Researcher: How can an antibody grip a largely helical surface that mixes aromatic rings with charged side chains? The target is an RNA polymerase sigma factor 70 region 4 type 2 domain-containing protein from Archangium.

Target sequence: MTENEASVSPPPDVSHLSAAELVAALRALPYRQTAFLMTRLVQDRSMRESALFYGITPEAFCVHLLRAGLALTREAALPCREPENDVEEDVWARALAEALERETAAVPGALAGTVALCRRLGALGREVAAALEAAEREQEESQKGQREEWLRKLAVAALLVLTAFLYCNRSEETPERRVQPRSMER

Starting antibody Fv: VH: EVQLVQSGAEVKKPGSSVKVSCKASGGSISSDPYSWVRQAPGQGLEWMGGYVPFVRLHNYAQKFQGRVTITADESTSTAYMELSSLRSEDTAVYYCARDQEEEPSSKKPESDYFVYWGQGTLVTVSS VL: DIQMTQSPSSLSASVGDRVTITCRASQSRSIEVNWYQQKPGKAPKLLIYDNSTLQSGVPSRFSGSGSGTDFTLTISSLQPEDFATYYCQQELSQPNTFGQGTKLEIK

Computed backbone of the complex, before any changes:
Amino acid sequence: MTENEASVSPPPDVSHLSAAELVAALRALPYRQTAFLMTRLVQDRSMRESALFYGITPEAFCVHLLRAGLALTREAALPCREPENDVEEDVWARALAEALERETAAVPGALAGTVALCRRLGALGREVAAALEAAEREQEESQKGQREEWLRKLAVAALLVLTAFLYCNRSEETPERRVQPRSMER
Amino acid sequence: EVQLVQSGAEVKKPGSSVKVSCKASGGSISSDPYSWVRQAPGQGLEWMGGYVPFVRLHNYAQKFQGRVTITADESTSTAYMELSSLRSEDTAVYYCARDQEEEPSSKKPESDYFVYWGQGTLVTVSS
Amino acid sequence: DIQMTQSPSSLSASVGDRVTITCRASQSRSIEVNWYQQKPGKAPKLLIYDNSTLQSGVPSRFSGSGSGTDFTLTISSLQPEDFATYYCQQELSQPNTFGQGTKLEIK
């Protein structure tokens, strides 16, 4: 029984995670980590393109992506651990990068959940991007809706006051009722 | 060497909005996020939020959620912070800030630490 | 949210003194702390990032240390230009938070 063969355990089942759940987990991370995950997995940029955008080497980007992926795994409450030292971190960063390019790439067992989660995020990339935009629009519309409701309440109150005023002054003036002042239209 | 130049001081009435600009000049073009930090008179620093243009990711402190909008125009290297429904307690100096450009092989933590700061924009909210 | 509490809130010291400013986090997770100096009428200036890494151009008399919940900025030999307010900052979890500041006065 060699650990190499026995360490290939099935990845956690992540097929139940929705785009909304992934967005919630992404928003719980430090936003730079969220940005790395979105660049590589949601926008589907290559390691090289992503690294170029951030002005760093692909090797450095792989480390950043690993850290973000592990953070996402913890937020999703899936099994994971931190690398024990810088050498393990570099090995894991390369393994994750290769696993995202090739489905058959071998990964350490401790990364299985992170690889599965990153692949799920990529598979739902369009839905995740739309959900992030929808959440921002919903927040903006909620603010507008509250203001409009308050203005509506003020308008109703003003109408009630105006109606009461017109009613109370009706008997004093007894004006010709067929004449409607233009100001009453507004 | 990046310089951040902000728009000038503003006096606003309660209930209105303010939009502060922050133009970057010098140095290389960077995709690093713009962050906004404010400081009320005699008070400490308060982080408001940040924006990563490349992925269009906004991150606002909960205190400002719904009132703050941070945007950027990459073609002019200018970031904007708009704060709506202003109150007297929003009287403060507003700073834009950015991270250091990374060394090509950098594995520095993914935290925001602010190397470049604008000169600050005083916004006074009074009746 | 993680609260950052600085102590002392103000402090007077003489040129040449060793000064220590402490920042305590409300939670014990692995936190990375940055330190800023702000002089009156000026924007803050980064001194230390990632607990202990000195920013380029910052004098070596400044140092940072700490882990867990307790973090320290030390000025080994105080100079007249070190009169300022000092802030710690954390951003491990959202939102980013600053300490309330420590005002350092030099006699």

Modeller: None of these binders has been made or tested, so structures and binding effects alike are predictions. Numbering is sequential along each chain. H: and L: mark the antibody's heavy and light chains, and unprefixed residues are the target's. Each trial builds on the best design so far and is compared with it.

Researcher: H:F54 in CDR-H2 lies against T39, R45 and F53, and H:E102 in CDR-H3 against I56. Should I worry that H:F54L with H:E102Y might wreck binding?

Modeller: No, predicted binding improves, and both carry forward. H:L54 meets F53 and Y54, keeping its backbone hydrogen bond to Q43. H:Y102 reaches F36, I56 and H64, a patch that plausibly suits a ring better than a carboxylate.

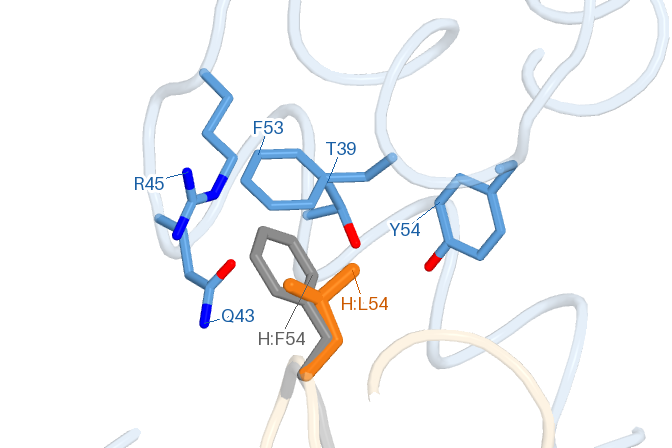
H:F54L near T39, Q43, R45, F53 and Y54, with the old side chain gray, the new one orange and target residues blue. Each close-up shows one of several predicted models, with close polar atoms joined by dashes; a bond that most other predictions lack is treated as absent in the text.

Researcher: H:L54 touches F53 and Y54, and H:V55 touches A35, M38 and T39. Predict the consequence of H:L54F with H:V55I.

Modeller: Probably weaker engagement. The phenylalanine regains T39 and R45 but loses Y54, while the isoleucine loses T39. The added bulk may fit poorly.

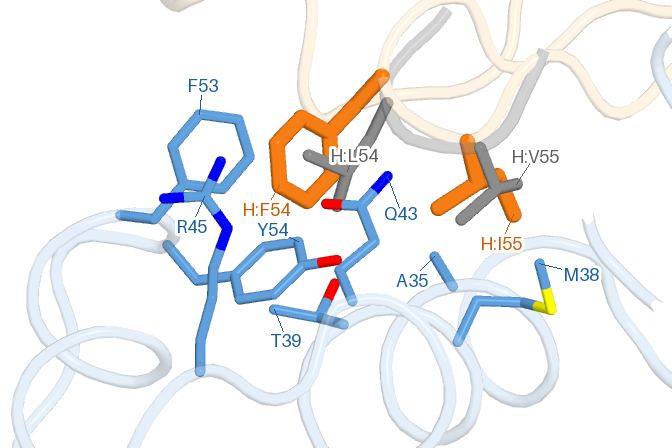
H:L54F and H:V55I near A35, M38, T39, F53 and Y54, with the old binder overlaid on the new pose.

Researcher: H:S31 in CDR-H1 contacts F53 and Y54. In CDR-H3, H:Y102 touches F36, I56 and H64, H:P104 bonds to T57's backbone, and H:D112 engages Y31 and R32. Should H:S31E, H:Y102F, H:P104G and H:D112F together bind worse?

Modeller: Yes, far worse in the prediction. H:F102 and H:G104 preserve their contacts, but H:E31 only grazes F53 and H:F112 makes no lasting contact. Those losses may explain it, along with a floppier loop.

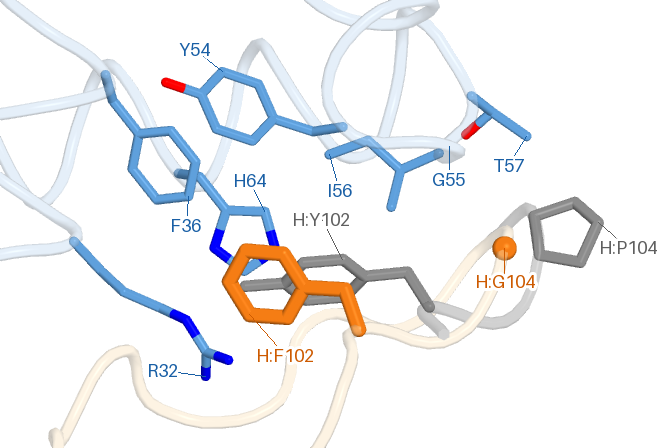
H:Y102F and H:P104G near R32, F36, I56, T57 and H64.

Researcher: H:E110, also in CDR-H3, lies against R32 and F36 and hydrogen-bonds to Q33 and H64. True or false: H:E110I weakens binding when combined with H:Y102Q, H:P104S and H:D112Y, at positions touching F36, T57 and Y31.

Modeller: True, predicted binding is much weaker. The pose is too uncertain to assign contacts, though removing two acids near R32 could be costly.

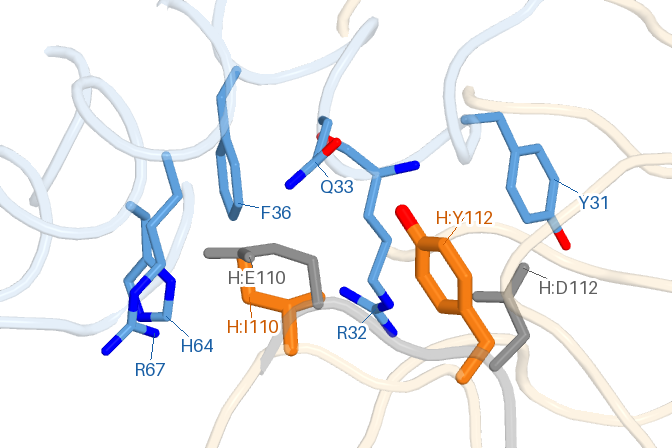
H:E110I and H:D112Y near Y31, R32, Q33, F36 and H64, with the variant overlaid on the earlier pose.

Researcher: H:L54 rests on F53 and Y54, and H:D99 in CDR-H3 forms a salt bridge with R32. Suppose we introduce H:L54T and H:D99S?

Modeller: Probably little change in binding, so neither is kept. Threonine retains both rings and hydrogen-bonds to Y54. Serine loses the salt bridge, but H:E110 forms one with R32, perhaps compensating.

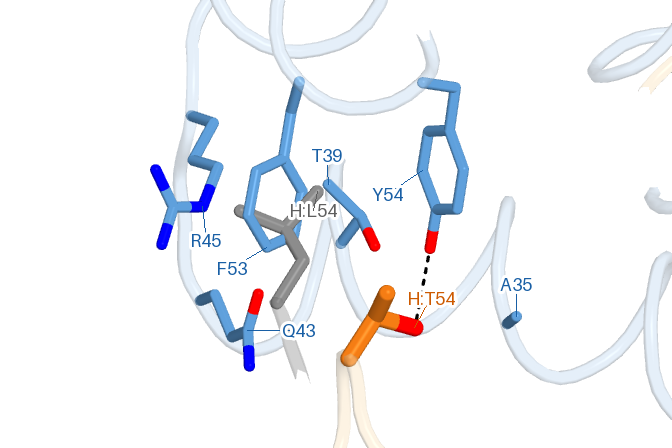
H:L54T near Q43, F53 and Y54.

Researcher: In CDR-H1, H:S31 bonds to F53's backbone and touches Y54, while H:P33 meets Y31 and R32. Do H:S31V and H:P33L do anything to binding?

Modeller: Yes, they are predicted to strengthen it, and both stay. Valine sits against F53 and Y54, and leucine against Y31, so nonpolar cover for these rings may help. Salt bridges also appear from H:E110 to R32 and L:R29 to E75.

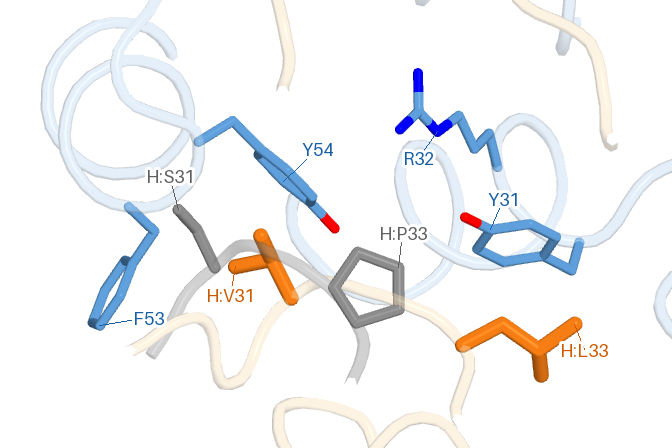
H:S31V and H:P33L near Y31, R32, F53 and Y54.

Researcher: H:L54 covers F53 and Y54, and H:S105 in CDR-H3 skims T57 and A60. L:R29 in CDR-L1 pairs with E75, and L:L92 in CDR-L3 brushes A28 and P30. Should H:L54D, H:S105G, L:R29Q and L:L92Y worry me?

Modeller: Yes, binding is predicted to worsen greatly. H:D54 gains a salt bridge with R45 but loses Y54, and L:Q29 lets go of E75. The other two remain peripheral. Placing a charge against F53 may cost more than the new bridge repays.

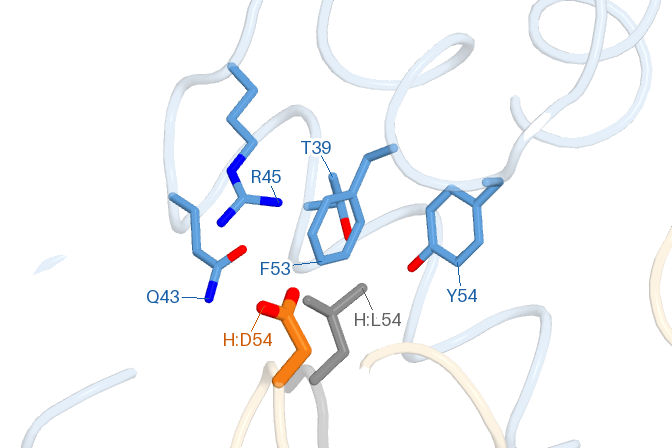
H:L54D near Q43, R45, F53 and Y54.

Researcher: H:H58 in CDR-H2 touches E136 and bonds through its backbone to R27. In CDR-H3, H:Q100's backbone bonds to R32 and H:P109 grazes R67. L:L92 brushes A28 and P30. What do you predict for H:H58R, H:Q100K, H:P109N and L:L92A?

Modeller: Probably stronger engagement, and all four carry forward. H:R58 adds a salt bridge with E136. H:N109 makes a backbone hydrogen bond to R32, H:K100 keeps its own, and L:A92 stays marginal. The new polar contacts may help, though no substitution is isolated.

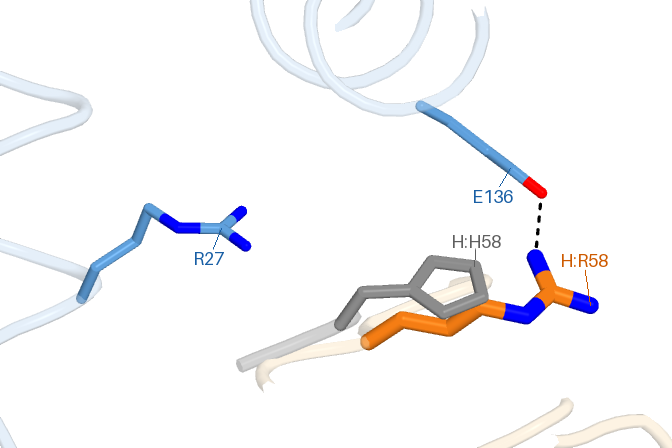
H:H58R near R27 and E136.

Researcher: H:L33 touches Y31, and H:L54 touches F53 and Y54. H:Y102 now hydrogen-bonds to R32 and meets F36, Y54 and I56, while nearby H:S111 skims R32. Would H:L33I, H:L54V, H:Y102L and H:S111P bind worse?

Modeller: Yes, the prediction is worse. The packing partners remain, but H:L102 cannot make tyrosine's hydrogen bond. H:P104, H:N109 and H:E110 also lose polar contacts, suggesting a disturbed CDR-H3.

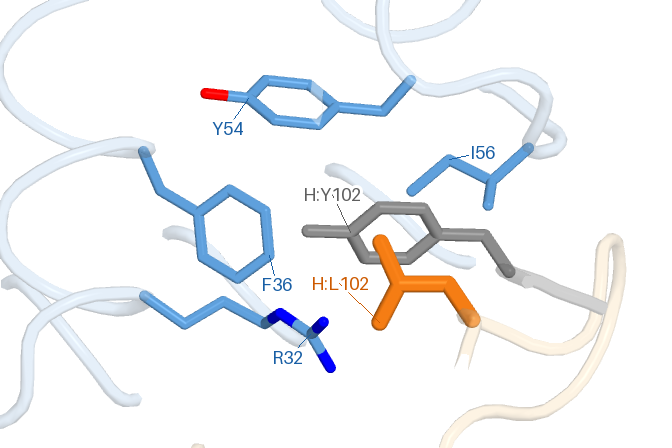
H:Y102L near R32, F36, Y54 and I56.

Researcher: H:L33 sits on Y31, and L:S93 in CDR-L3 hydrogen-bonds to A28's backbone. True or false: H:L33I with L:S93V binds less well.

Modeller: True, as modelled. H:I33 still meets Y31. Valine touches A28 but has no hydroxyl for the bond, and neighbouring L:Q94 loses bonds to L26 and L29. That small network may matter.

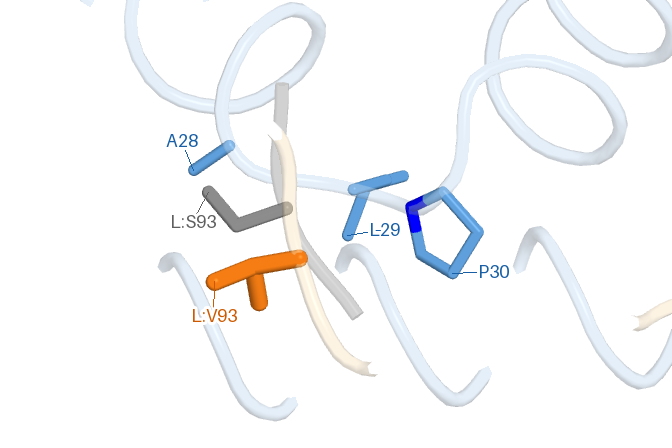
L:S93V near A28, L29 and P30.

Researcher: H:D32 in CDR-H1 now has no stable contact, H:V52 in CDR-H2 grazes Y31 and A35, and L:S93 bonds to A28. What would H:D32Y, H:V52I and L:S93T do?

Modeller: Binding would likely improve, and all three stay. Threonine keeps the hydrogen bond and also nestles against A28, isoleucine reaches Y31, and tyrosine only brushes R32. Extra packing with the bond intact may be the benefit. H:R56, H:L57 and H:Y60 also settle against E133, L132 and A135, respectively.

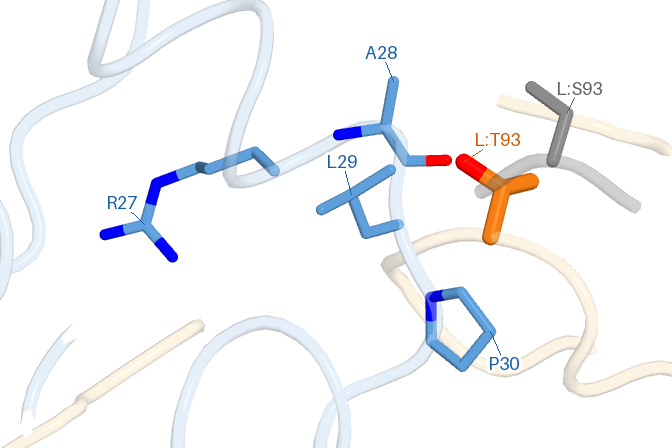
L:S93T near R27, A28, L29 and P30.

Researcher: In CDR-H3, H:E101 skims R32, and H:Y102 covers R32, F36 and Y54. H:K107 touches V63, bonds to R67 and pairs with D90. Do H:E101W, H:Y102T and H:K107L change binding at all?

Modeller: Yes, they weaken it sharply in the prediction. Tryptophan takes over the tyrosine's patch, H:T102 loses steady contact, and H:L107 trades its partners for a backbone bond to H64. A neighbouring ring apparently cannot offset these losses.

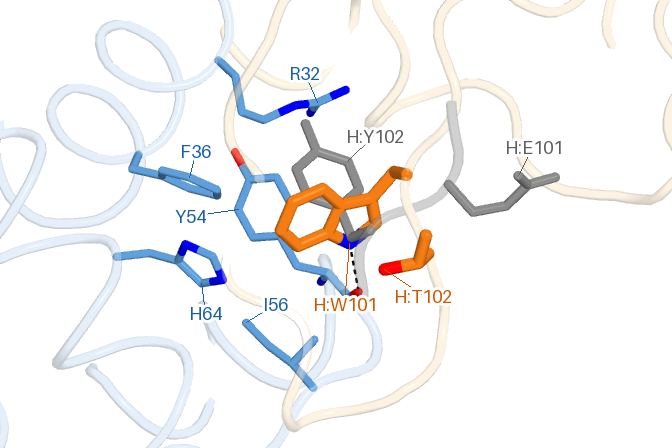
H:E101W and H:Y102T near R32, F36, Y54, I56 and H64, with the old binder overlaid on the new pose.

Researcher: H:Y102 lies on R32, F36 and Y54, and H:N109 now hydrogen-bonds to R67. Should I fear H:Y102N with H:N109Y?

Modeller: Yes, expect weaker binding. H:N102 bonds to R32 and Y54's backbone but leaves F36, and H:Y109 loses the R67 bond. Hydrogen bonds may be a poor substitute for covering F36.

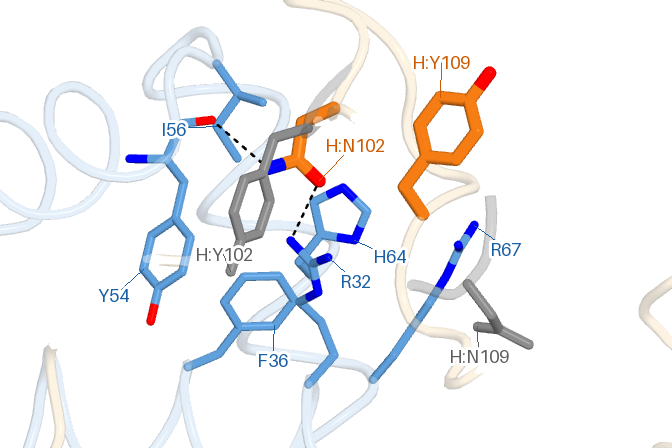
H:Y102N and H:N109Y near R32, F36, Y54, H64 and R67.

Researcher: H:I52 rests against Y31, and H:Y102 against R32, F36 and Y54. Predict the effect of H:I52V with H:Y102R.

Modeller: Probably much weaker engagement. Valine hardly reaches Y31. Arginine touches F36 and I56 but brings positive charge close to R32, where repulsion is likely.

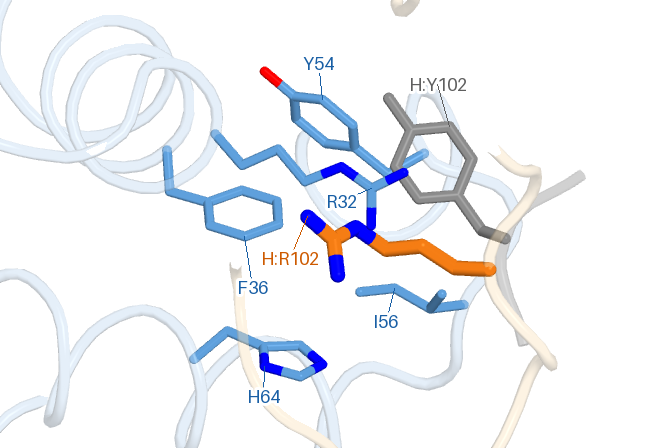
H:Y102R near R32, F36, Y54 and I56.

Researcher: With H:L33 on Y31 and H:Y102 on R32, F36 and Y54, should H:L33F plus H:Y102N bind worse?

Modeller: Yes, it is predicted to. H:F33 keeps Y31, while asparagine again gains hydrogen bonds and gives up F36. The repeat points toward H:102, though neither trial changes it alone.

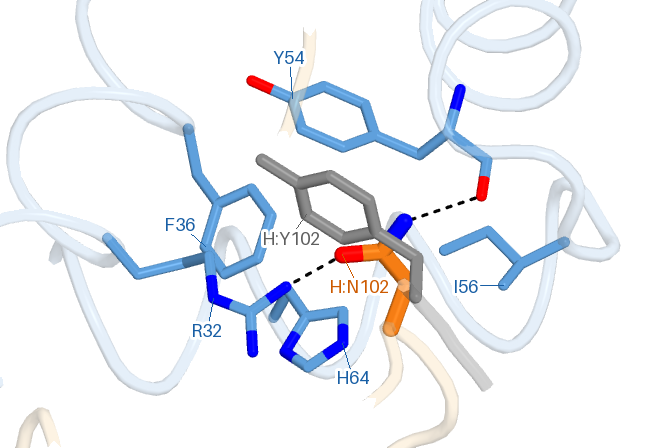
H:Y102N near R32, F36, Y54 and H64.

Researcher: H:Y32 brushes R32, H:R58 bonds to R27, L132 and E133, H:Y102 covers R32, F36 and Y54, and H:D112 bonds to Y31's backbone. True or false: H:Y32F, H:R58K, H:Y102F and H:D112N weaken binding.

Modeller: False, predicted binding is about the same, so none is kept. H:F32 stays peripheral, H:K58 pairs with E140, H:F102 holds the patch, and H:N112 makes only glancing contact. The ring at H:102 seems more important than its hydroxyl.

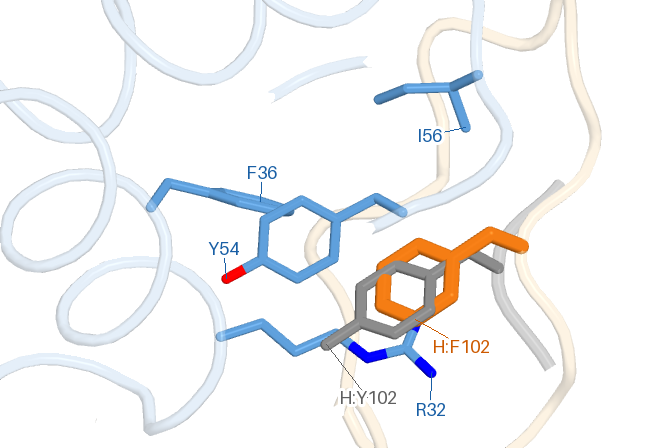
H:Y102F near R32, F36, Y54 and I56.

Researcher: Which design comes out best overall?

Modeller: The one from the H:D32Y, H:V52I and L:S93T trial. It has a confidently modelled interface and is predicted to bind far better than the start.

Final sequence: VH: EVQLVQSGAEVKKPGSSVKVSCKASGGSISVYLYSWVRQAPGQGLEWMGGYIPLVRLRNYAQKFQGRVTITADESTSTAYMELSSLRSEDTAVYYCARDKEYEPSSKKNESDYFVYWGQGTLVTVSS VL: DIQMTQSPSSLSASVGDRVTITCRASQSRSIEVNWYQQKPGKAPKLLIYDNSTLQSGVPSRFSGSGSGTDFTLTISSLQPEDFATYYCQQEATQPNTFGQGTKLEIK

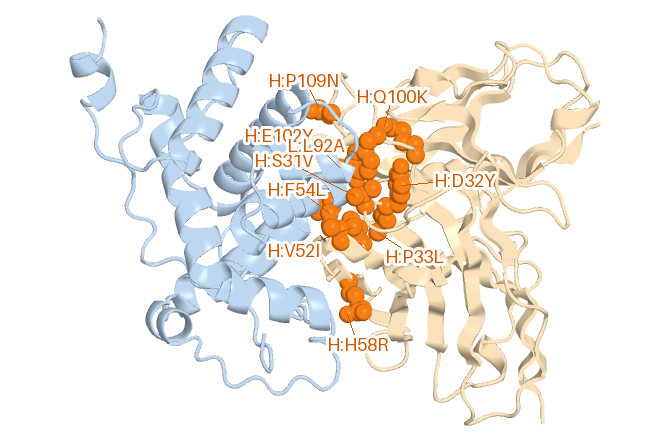
The final complex, with the target pale blue, the binder pale orange and side chains that differ from the start as orange spheres.

Researcher: What does this target want from a binder?

Modeller: Substitutions came in groups, so individual roles are inferred. The predictions favor nonpolar cover for the target's rings: H:L33 and H:I52 on Y31, H:V31 and H:L54 on F53 and Y54, and an aromatic H:102 against R32, F36 and Y54.

Around that core, they favor an acid such as H:D99 or H:E110 by R32, and basic residues at H:58, H:107 and L:29, near E136, D90 and E75, respectively. L:93 suits a small side chain whose hydroxyl bonds to A28.

They disfavor combinations that put acids at H:31 or H:54, a nonaromatic residue at H:102 (especially arginine), or a bulky ring at H:112.